# Shaping a nanobody against a helical face of an XRE regulator

The target, a bacterial XRE family transcriptional regulator or one domain of it: MSRELQNSPDILARAFGDVLRSVRKERGLSQEELGDESGYHRTYVSLLERGLKSPSLQTIFQLAHALNTPPSKLLADVEGVMREMTP

The starting binder, a nanobody: QVQLQESGGGLVQPGGSLRLSCAASGSISSILAMGWYRQTPGNQRELVATILSSGEIRYADSLKGRFTISRENAENTVYLQMNSLKPEDTAIYYCKYLFRLPYGPSEDYWGQGTQVTVSS

Modelled complex:
């Protein structure tokens, strides 16, 4: 274990979850519908949106595809939200 | 095209209260964050409070307990309730929204500012 961020709620995971929920709602999808489209169970989508799980790169791409948005756009939005969370 | 309209500023005596509001109008995409900043002459704008689309809230440390940020259910309006106002709270207060755009990075939009004056 090296960095404090690895032992506490991850700002990145929380920011990703915030953006994921925002984009999902913008598309009019339930968590179950997003899960079905992306190949993940609704419970996992819920954990991601609450920042309780960190997504793998593969997960990010599959979710972005299901949301009909480029993964790069999704990550750019995540960077924007992260700036709001840090000094 | 998005426009931000602040309101609720003005003159108040020490110990008084004000409620600022900021409404966004126009072609509104997803709002990722909303917040309030303030600025005194000769100084940089400083964070007062921000609220994320999740509802997560962050306040400037010096303002804890006196100021409360909130939003309405439609999420197009953000409020700042300011209680126990002191002369050092005198400033121009700006709202800021972080919008998710259809393409490219998210973008900050700023209001024109509203003056709050707490006269001693």
């Amino acid at each position: 274990m090296s960095r404090e961020l690895q032992n506490s709620p991850d700002i990145l995971a929380r920011a990703f979850g915030d953006v994921l929920r925002s984009v999902r709602k913008e598309r009019g999808l339930s968590q179950e519908e997003l899960g079905d489209e992306s190949g993940y169970h609704r419970t996992y989508v819920s954990l991601l949106e609450r920042g309780l799980k960190s997504p793998s790169l593969q997960t990010i791409f599959q979710l972005a595809h299901a949301l009909n948005t480029p993964p790069s756009k999704l990550l750019a939005d995540v960077e924007g939200v992260m700036r709001e969370m840090t000094p | 095209q998005v426009q931000l309209q602040e309101s609720g500023g003005g003159l108040v005596q020490p110990g008084g209260s004000l409620r600022l509001s900021c409404a966004a109008s126009g072609s509104i995409s997803s709002i990722l964050a909303m917040g309030w900043y303030r600025q005194t002459p000769g100084n940089q704008r400083e964070l007062v409070a921000t609220i994320l689309s999740s509802g997560e809230i962050r306040y400037a440390d010096s303002l804890k307990g006196r100021f409360t940020i909130s939003r309405e259910n439609a999420e197009n309006t953000v409020y700042l309730q300011m209680n126990s106002l002191k002369p050092e709270d005198t400033a121009i207060y700006y709202c800021k929204y972080l919008f998710r755009l259809p393409y490219g990075p998210s973008e900050d939009y700023w209001g024109q500012g509203t003056q709050v004056t707490v006269s001693s």

The site is mostly helical. On the target, one stretch runs from R14 to E26 and another from K73 to M85, with T69 and P87 in neighboring loops. Acidic residues such as D18, E26, D77 and E84 lie among the nonpolar V23, V81 and M85. Numbering is sequential along each chain, with no antibody scheme applied.

All structures and binding effects here are computed, and none is measured. Each variant is compared with the working design, the best one so far, and every swap is in the binder.

## CDR2 and the body of CDR3

Hypothetically, would T50->E with L52->F make the nanobody's predicted binding worse or better? T50 hydrogen-bonds to the target's E84, and L52 rests against its V81 and M85.

Far worse, by prediction, and the variant finds no reliable placement on the target. Glutamate could repel E84, and phenylalanine may be too bulky, but either swap could be responsible.

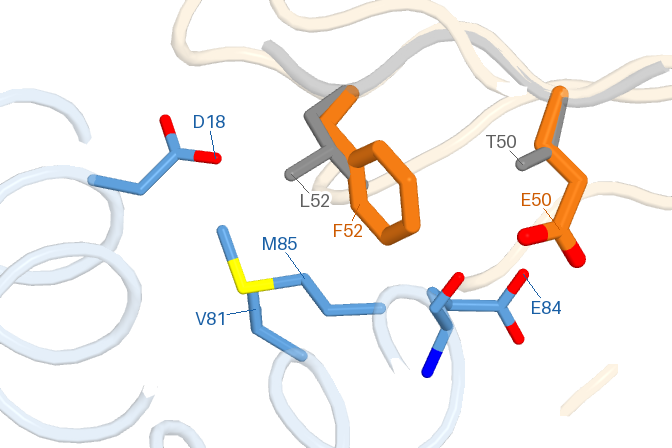
L52->F and T50->E near the target's D18, V81, E84 and M85, with the variant laid onto the earlier pose, old side chains in gray, new ones in orange and target residues in blue. Each close-up shows one of several predicted models, with close polar atoms joined by dashes; some don't hold up in repeat predictions, and the text doesn't count them.

Would F99->I disrupt modelled binding? F99 sits in CDR3 and makes no steady contact with the target.

No, predicted binding improves, and I99 joins the working design. Isoleucine has no steady contact either, so the contacts don't explain the gain. An effect on loop shape is one possibility.

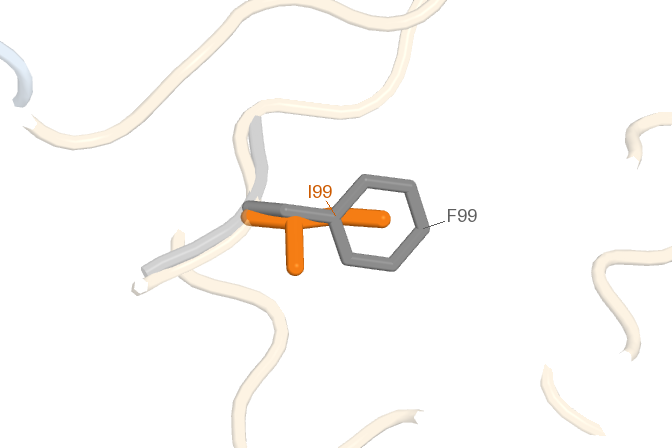
F99->I, with no target residue close enough to be drawn.

Would a variant with S54->V and L101->E be predicted to bind better or worse than the working design? S54 hydrogen-bonds to the target's D18, while L101 reaches its K73 through a backbone hydrogen bond.

Worse, in the model. V54 lies against D18 with a backbone hydrogen bond, and E101 keeps the backbone bond to K73 without forming a salt bridge. Despite some new contacts nearby, the binder's T50 and R58 lose their bonds to the target's E84 and T86, suggesting an unhelpful shift in the fit.

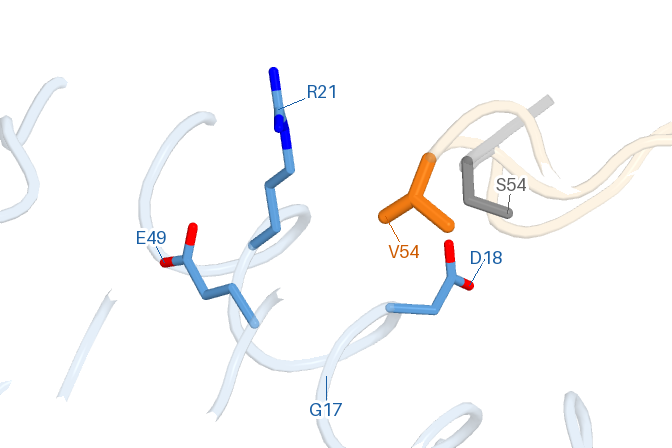
S54->V beside the target's G17, D18, R21 and E49.

## CDR1 and the acidic patch at E26 and D77

Would S30->D with R100->Q weaken computed binding or strengthen it? S30 hydrogen-bonds to the target's E26. R100 forms salt bridges with E26 and D77, lies against V23 and hydrogen-bonds to T69, though the target's positive R27 and K73 are close.

The prediction is far weaker binding, with no dependable pose. Together the swaps remove a positive charge and add a negative one beside acidic residues, a plausible mismatch.

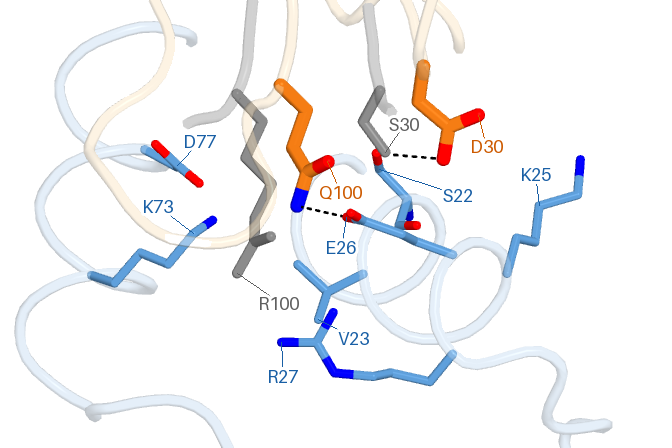
R100->Q and S30->D among the target's S22, V23, K25, E26, R27, K73 and D77.

Would S29->K with L32->N be expected to disrupt binding? S29 only grazes the target's E26, while L32 sits against its D77 and V81.

Yes, predicted binding suffers badly, and the model cannot settle on a complex. Asparagine is probably a poor substitute for a nonpolar side chain here, though the lysine may contribute too.

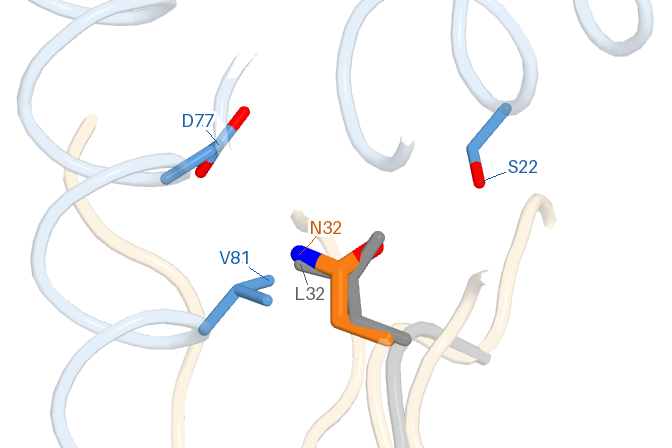
L32->N near the target's S22, D77 and V81, with the variant laid onto the earlier pose.

## The CDR3 turn beside K73

Would a variant with G104->I and S106->P be expected to bind better or worse than the working design? G104 makes a backbone hydrogen bond to the target's K73, and S106 hydrogen-bonds to its D77.

Better, by computation, so both swaps are kept. I104 preserves the backbone bond, P106 nestles against A76 and D77, and the binder's P105 now meets A76, although R100 loses its bond to T69. Proline may stiffen the loop and supply a snug nonpolar surface, but this variant cannot divide the credit.

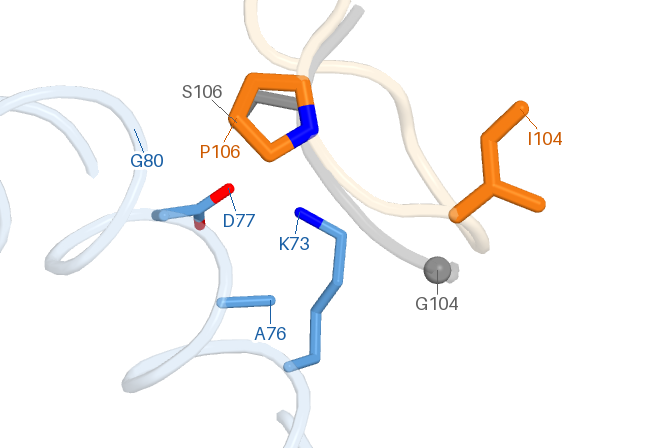
S106->P and G104->I alongside the target's K73, A76, D77 and G80.

Hypothetically, would Y103->G make modelled binding worse or better? The tyrosine merely brushes the target's K73.

Far worse, the model says. G103 has no steady contact, the binder's L32 and L98 both leave the target's V81, and S30 loses its bond to E26. New contacts from L32 to D77 and R100 to K73 do not appear to compensate. Tyrosine may support the loop's shape in a way flexible glycine cannot.

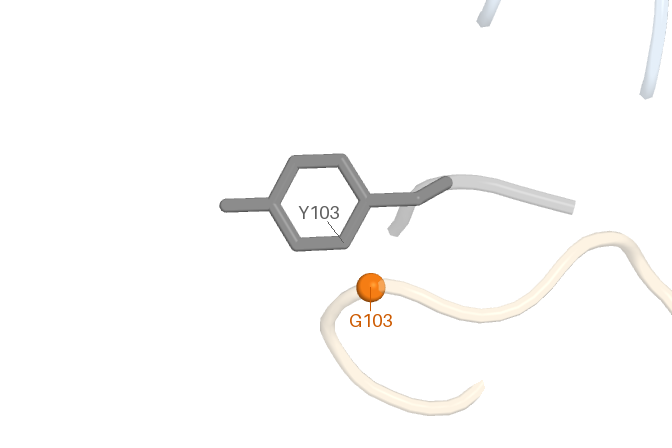
Y103->G, with the old binder laid onto the new pose and no target residue close enough to be drawn.

## From the D18 helix across to D77 and E84

Would S53->G disrupt computed binding? This CDR2 serine hydrogen-bonds to the target's S22.

Yes, binding is predicted to weaken. G53 still reaches S22 through its backbone, and S54 leans onto the target's D18 and R21. However, the S30 bond to E26 and the I104 bond to K73 disappear, so the cost may come from a shift across the interface.

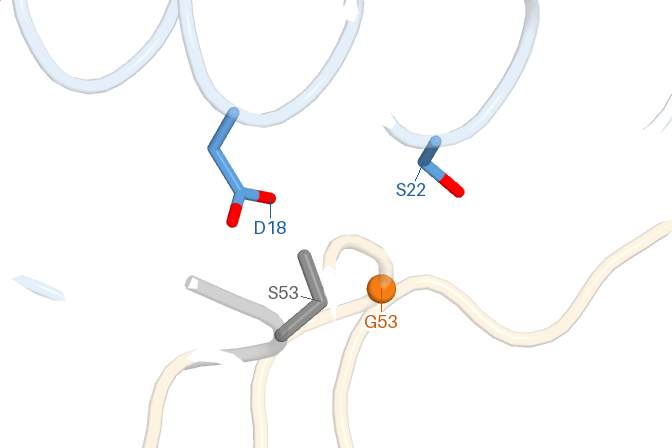
S53->G beside the target's D18 and S22.

Would a variant combining R100->E, L101->D and Y103->L be predicted to bind better or worse than the working design? R100 pairs with the target's E26 and D77 and touches V23, L101 bonds to K73 through its backbone, and Y103 skims K73.

Far worse in the prediction, with no trustworthy pose. Reversing the charge beside E26 and D77 is an obvious suspect, but the other swaps could also unsettle the loop.

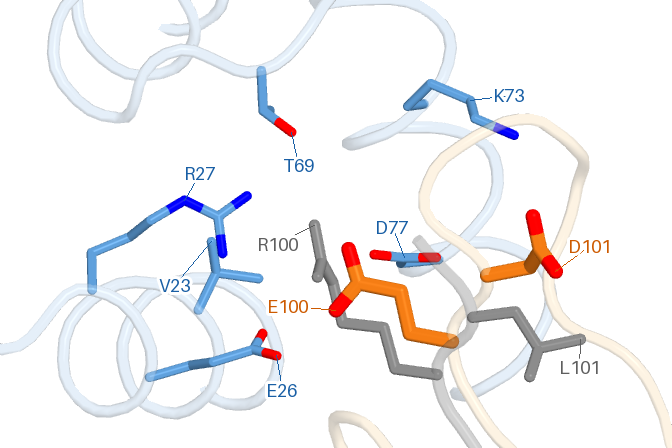
R100->E and L101->D near the target's V23, E26, R27, T69, K73 and D77.

Would S54->N with K96->V harm predicted binding or help it? S54 hydrogen-bonds to the target's D18, and K96 forms a salt bridge with its E84.

Computed binding is far worse, and the placement becomes uncertain. Valine cannot replace the salt bridge, and asparagine may fit D18 less well than serine. Their effects are not separated.

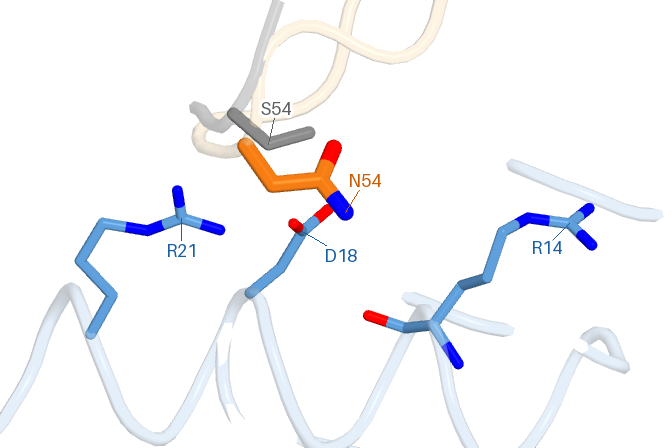
S54->N near the target's R14, D18 and R21, with the variant laid onto the earlier pose.

Would S30->I, S53->G and I104->G together be expected to disrupt binding? Serines 30 and 53 hydrogen-bond to the target's E26 and S22 respectively, and I104 has its backbone bond to K73.

No, they enhance predicted binding, and all are carried forward. I30 lies against V23 and E26, G53 makes a backbone bond to D18, and the restored G104 keeps the bond to K73. The binder's R100 gives up its bridge to E26 but regains T69 and moves away from the like-charged R27.

Nonpolar contact at position 30 may help, though no swap is isolated. S53->G was unfavorable alone, so either its effect depends on context or the other swaps outweigh it.

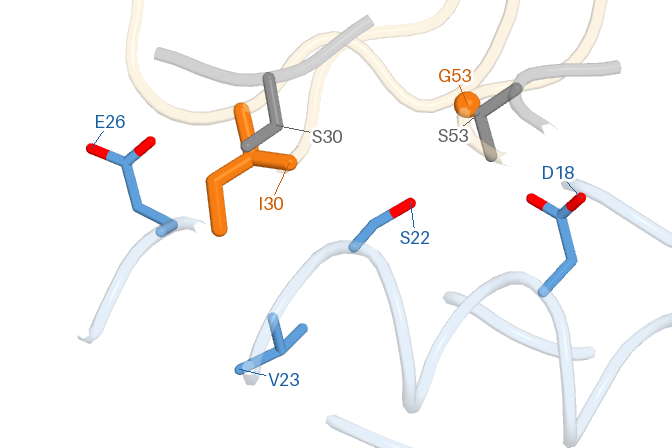
S30->I and S53->G along the target's D18, S22, V23 and E26.

## Side chains along the K73 to M85 helix

Would a variant with L52->A and L98->Y be expected to bind better or worse than the working design? L52 touches the target's D18, V81 and M85, while L98 covers its G80 and V81.

Far worse, as modelled, and no convincing complex emerges. Alanine could leave a gap, while tyrosine could crowd the helix at G80.

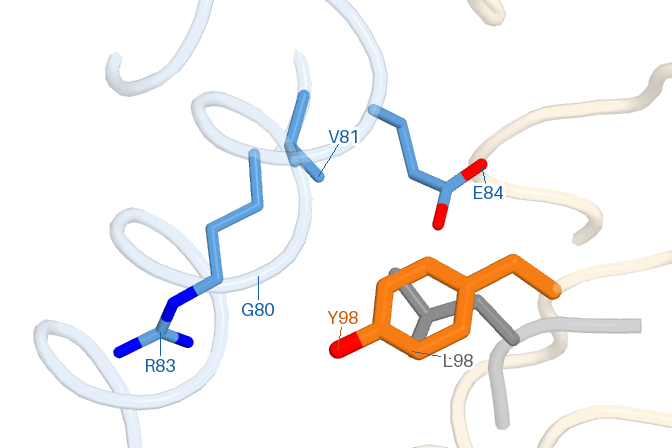
L98->Y near the target's G80, V81, R83 and E84.

Hypothetically, would R100->Y make computed binding worse or better? R100 now lies along the target's V23, K73 and D77, with a salt bridge to D77 and a hydrogen bond to T69.

Worse, by prediction. Tyrosine touches the same surface and hydrogen-bonds to R27, but the salt bridge and the T69 bond go, as does the G53 bond to D18. Filling the space seems insufficient without the positive charge, which fits the losses in variants carrying glutamine or glutamate here.

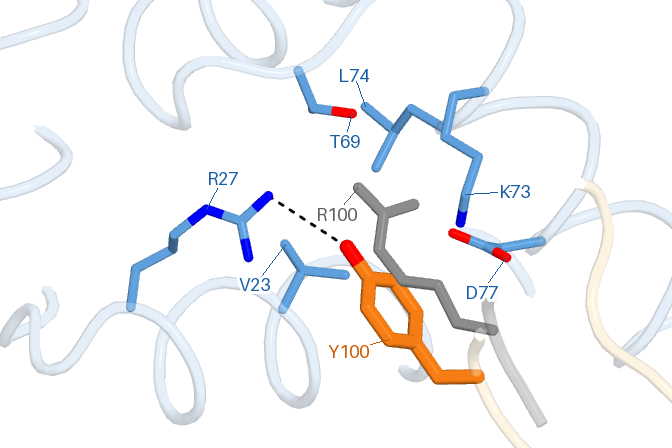
R100->Y among the target's V23, R27, T69, K73, L74 and D77.

Would I30->V with R58->L disrupt modelled binding? I30 touches the target's V23 and E26, and R58 hydrogen-bonds to the backbone of its E84 and M85.

No, binding is expected to improve, and both swaps enter the working design. V30 sits against S22 and E26, L58 meets M85, and the binder's framework residue L47 reaches P87, although L32 leaves V81. A nonpolar patch may suit this end of the target, but the valine could also contribute.

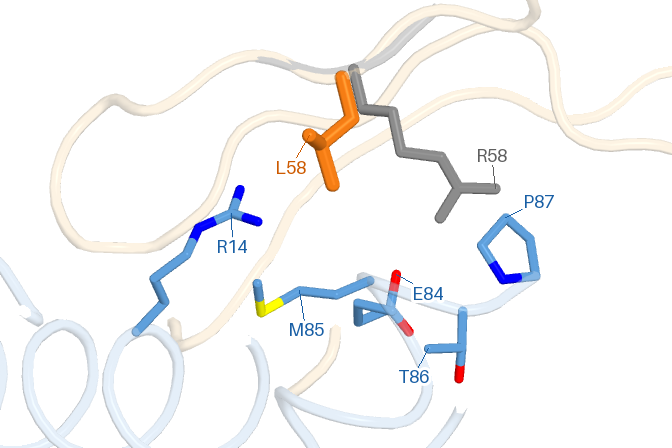
R58->L near the target's R14, E84, M85, T86 and P87.

Would the P106->K variant be predicted to bind better or worse than the working design? P106 rests on the target's A76 and D77.

Worse, in the computation. Lysine keeps those contacts and adds G80, but it approaches the target's positive R83 and forms no salt bridge with D77. Repulsion and the loss of proline's rigidity are both plausible costs.

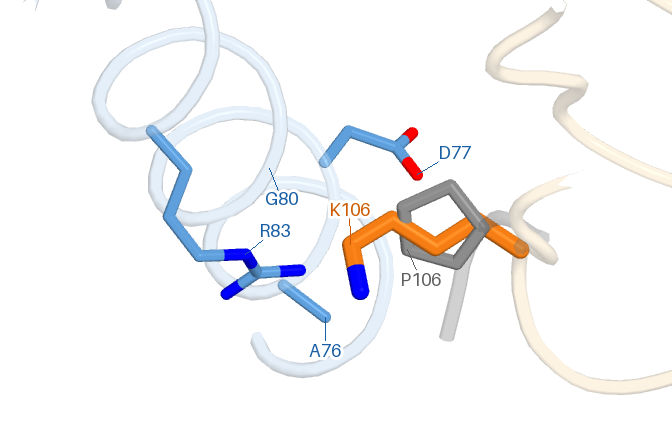
P106->K beside the target's A76, D77, G80 and R83.

Would S54->P, K96->R and P102->F together weaken modelled binding or strengthen it? S54 holds the target's D18 through side-chain and backbone hydrogen bonds, K96 pairs with its E84, and P102 lightly touches its K73.

Predicted binding is far weaker. R96 keeps the salt bridge and F102 gains a backbone bond to K73, but P54 only leans on D18 and R21, and G53 loses its D18 bond too. Proline has neither a hydroxyl nor a backbone NH to donate, which may explain part of the loss.

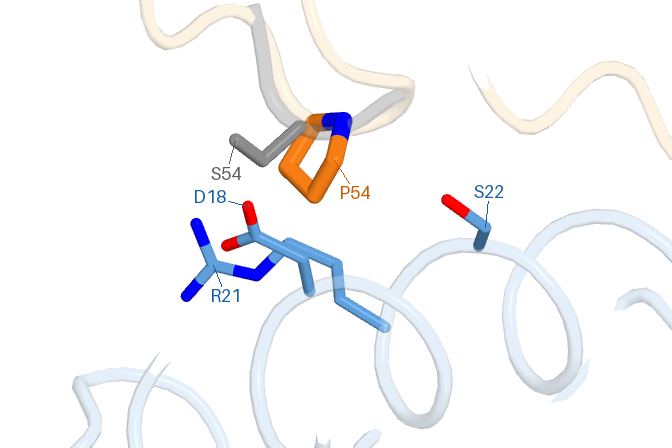
S54->P beside the target's D18, R21 and S22.

## What this target wants

The best design overall carries S30->V, S53->G, R58->L, F99->I and S106->P. It is predicted to bind far better than the starting nanobody, with a confidently modelled interface.

Its sequence: QVQLQESGGGLVQPGGSLRLSCAASGSISVILAMGWYRQTPGNQRELVATILGSGEILYADSLKGRFTISRENAENTVYLQMNSLKPEDTAIYYCKYLIRLPYGPPEDYWGQGTQVTVSS

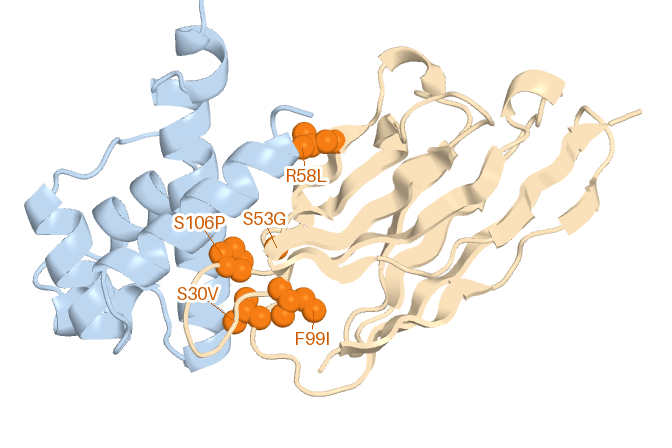
The final complex, with the target in pale blue, the binder in pale orange and side chains that differ from the start as orange spheres.

The predictions favor positive side chains facing the target's acids: R100 at D77 and, less directly tested, K96 at E84. They also favor a small hydrogen-bond donor at binder position 54, facing D18, and a CDR3 backbone that reaches K73 from positions 101 and 104.

Around these polar contacts, the favored side chains are nonpolar and modest in size. Leucines at binder positions 32, 52, 58 and 98 line the target's D77 to M85 stretch, V30 meets S22 and E26, and P106 rests on A76. Much of this evidence comes from combined swaps. Single swaps favor I99 and Y103, even though they have little or no target contact.

The predictions argue against removing the charge at 100, putting glycine at 103 or placing lysine at 106, near the target's R83. More tentatively, they discourage acidic side chains facing E26, D77 or E84, proline at 54, and large size changes in the leucines over V81.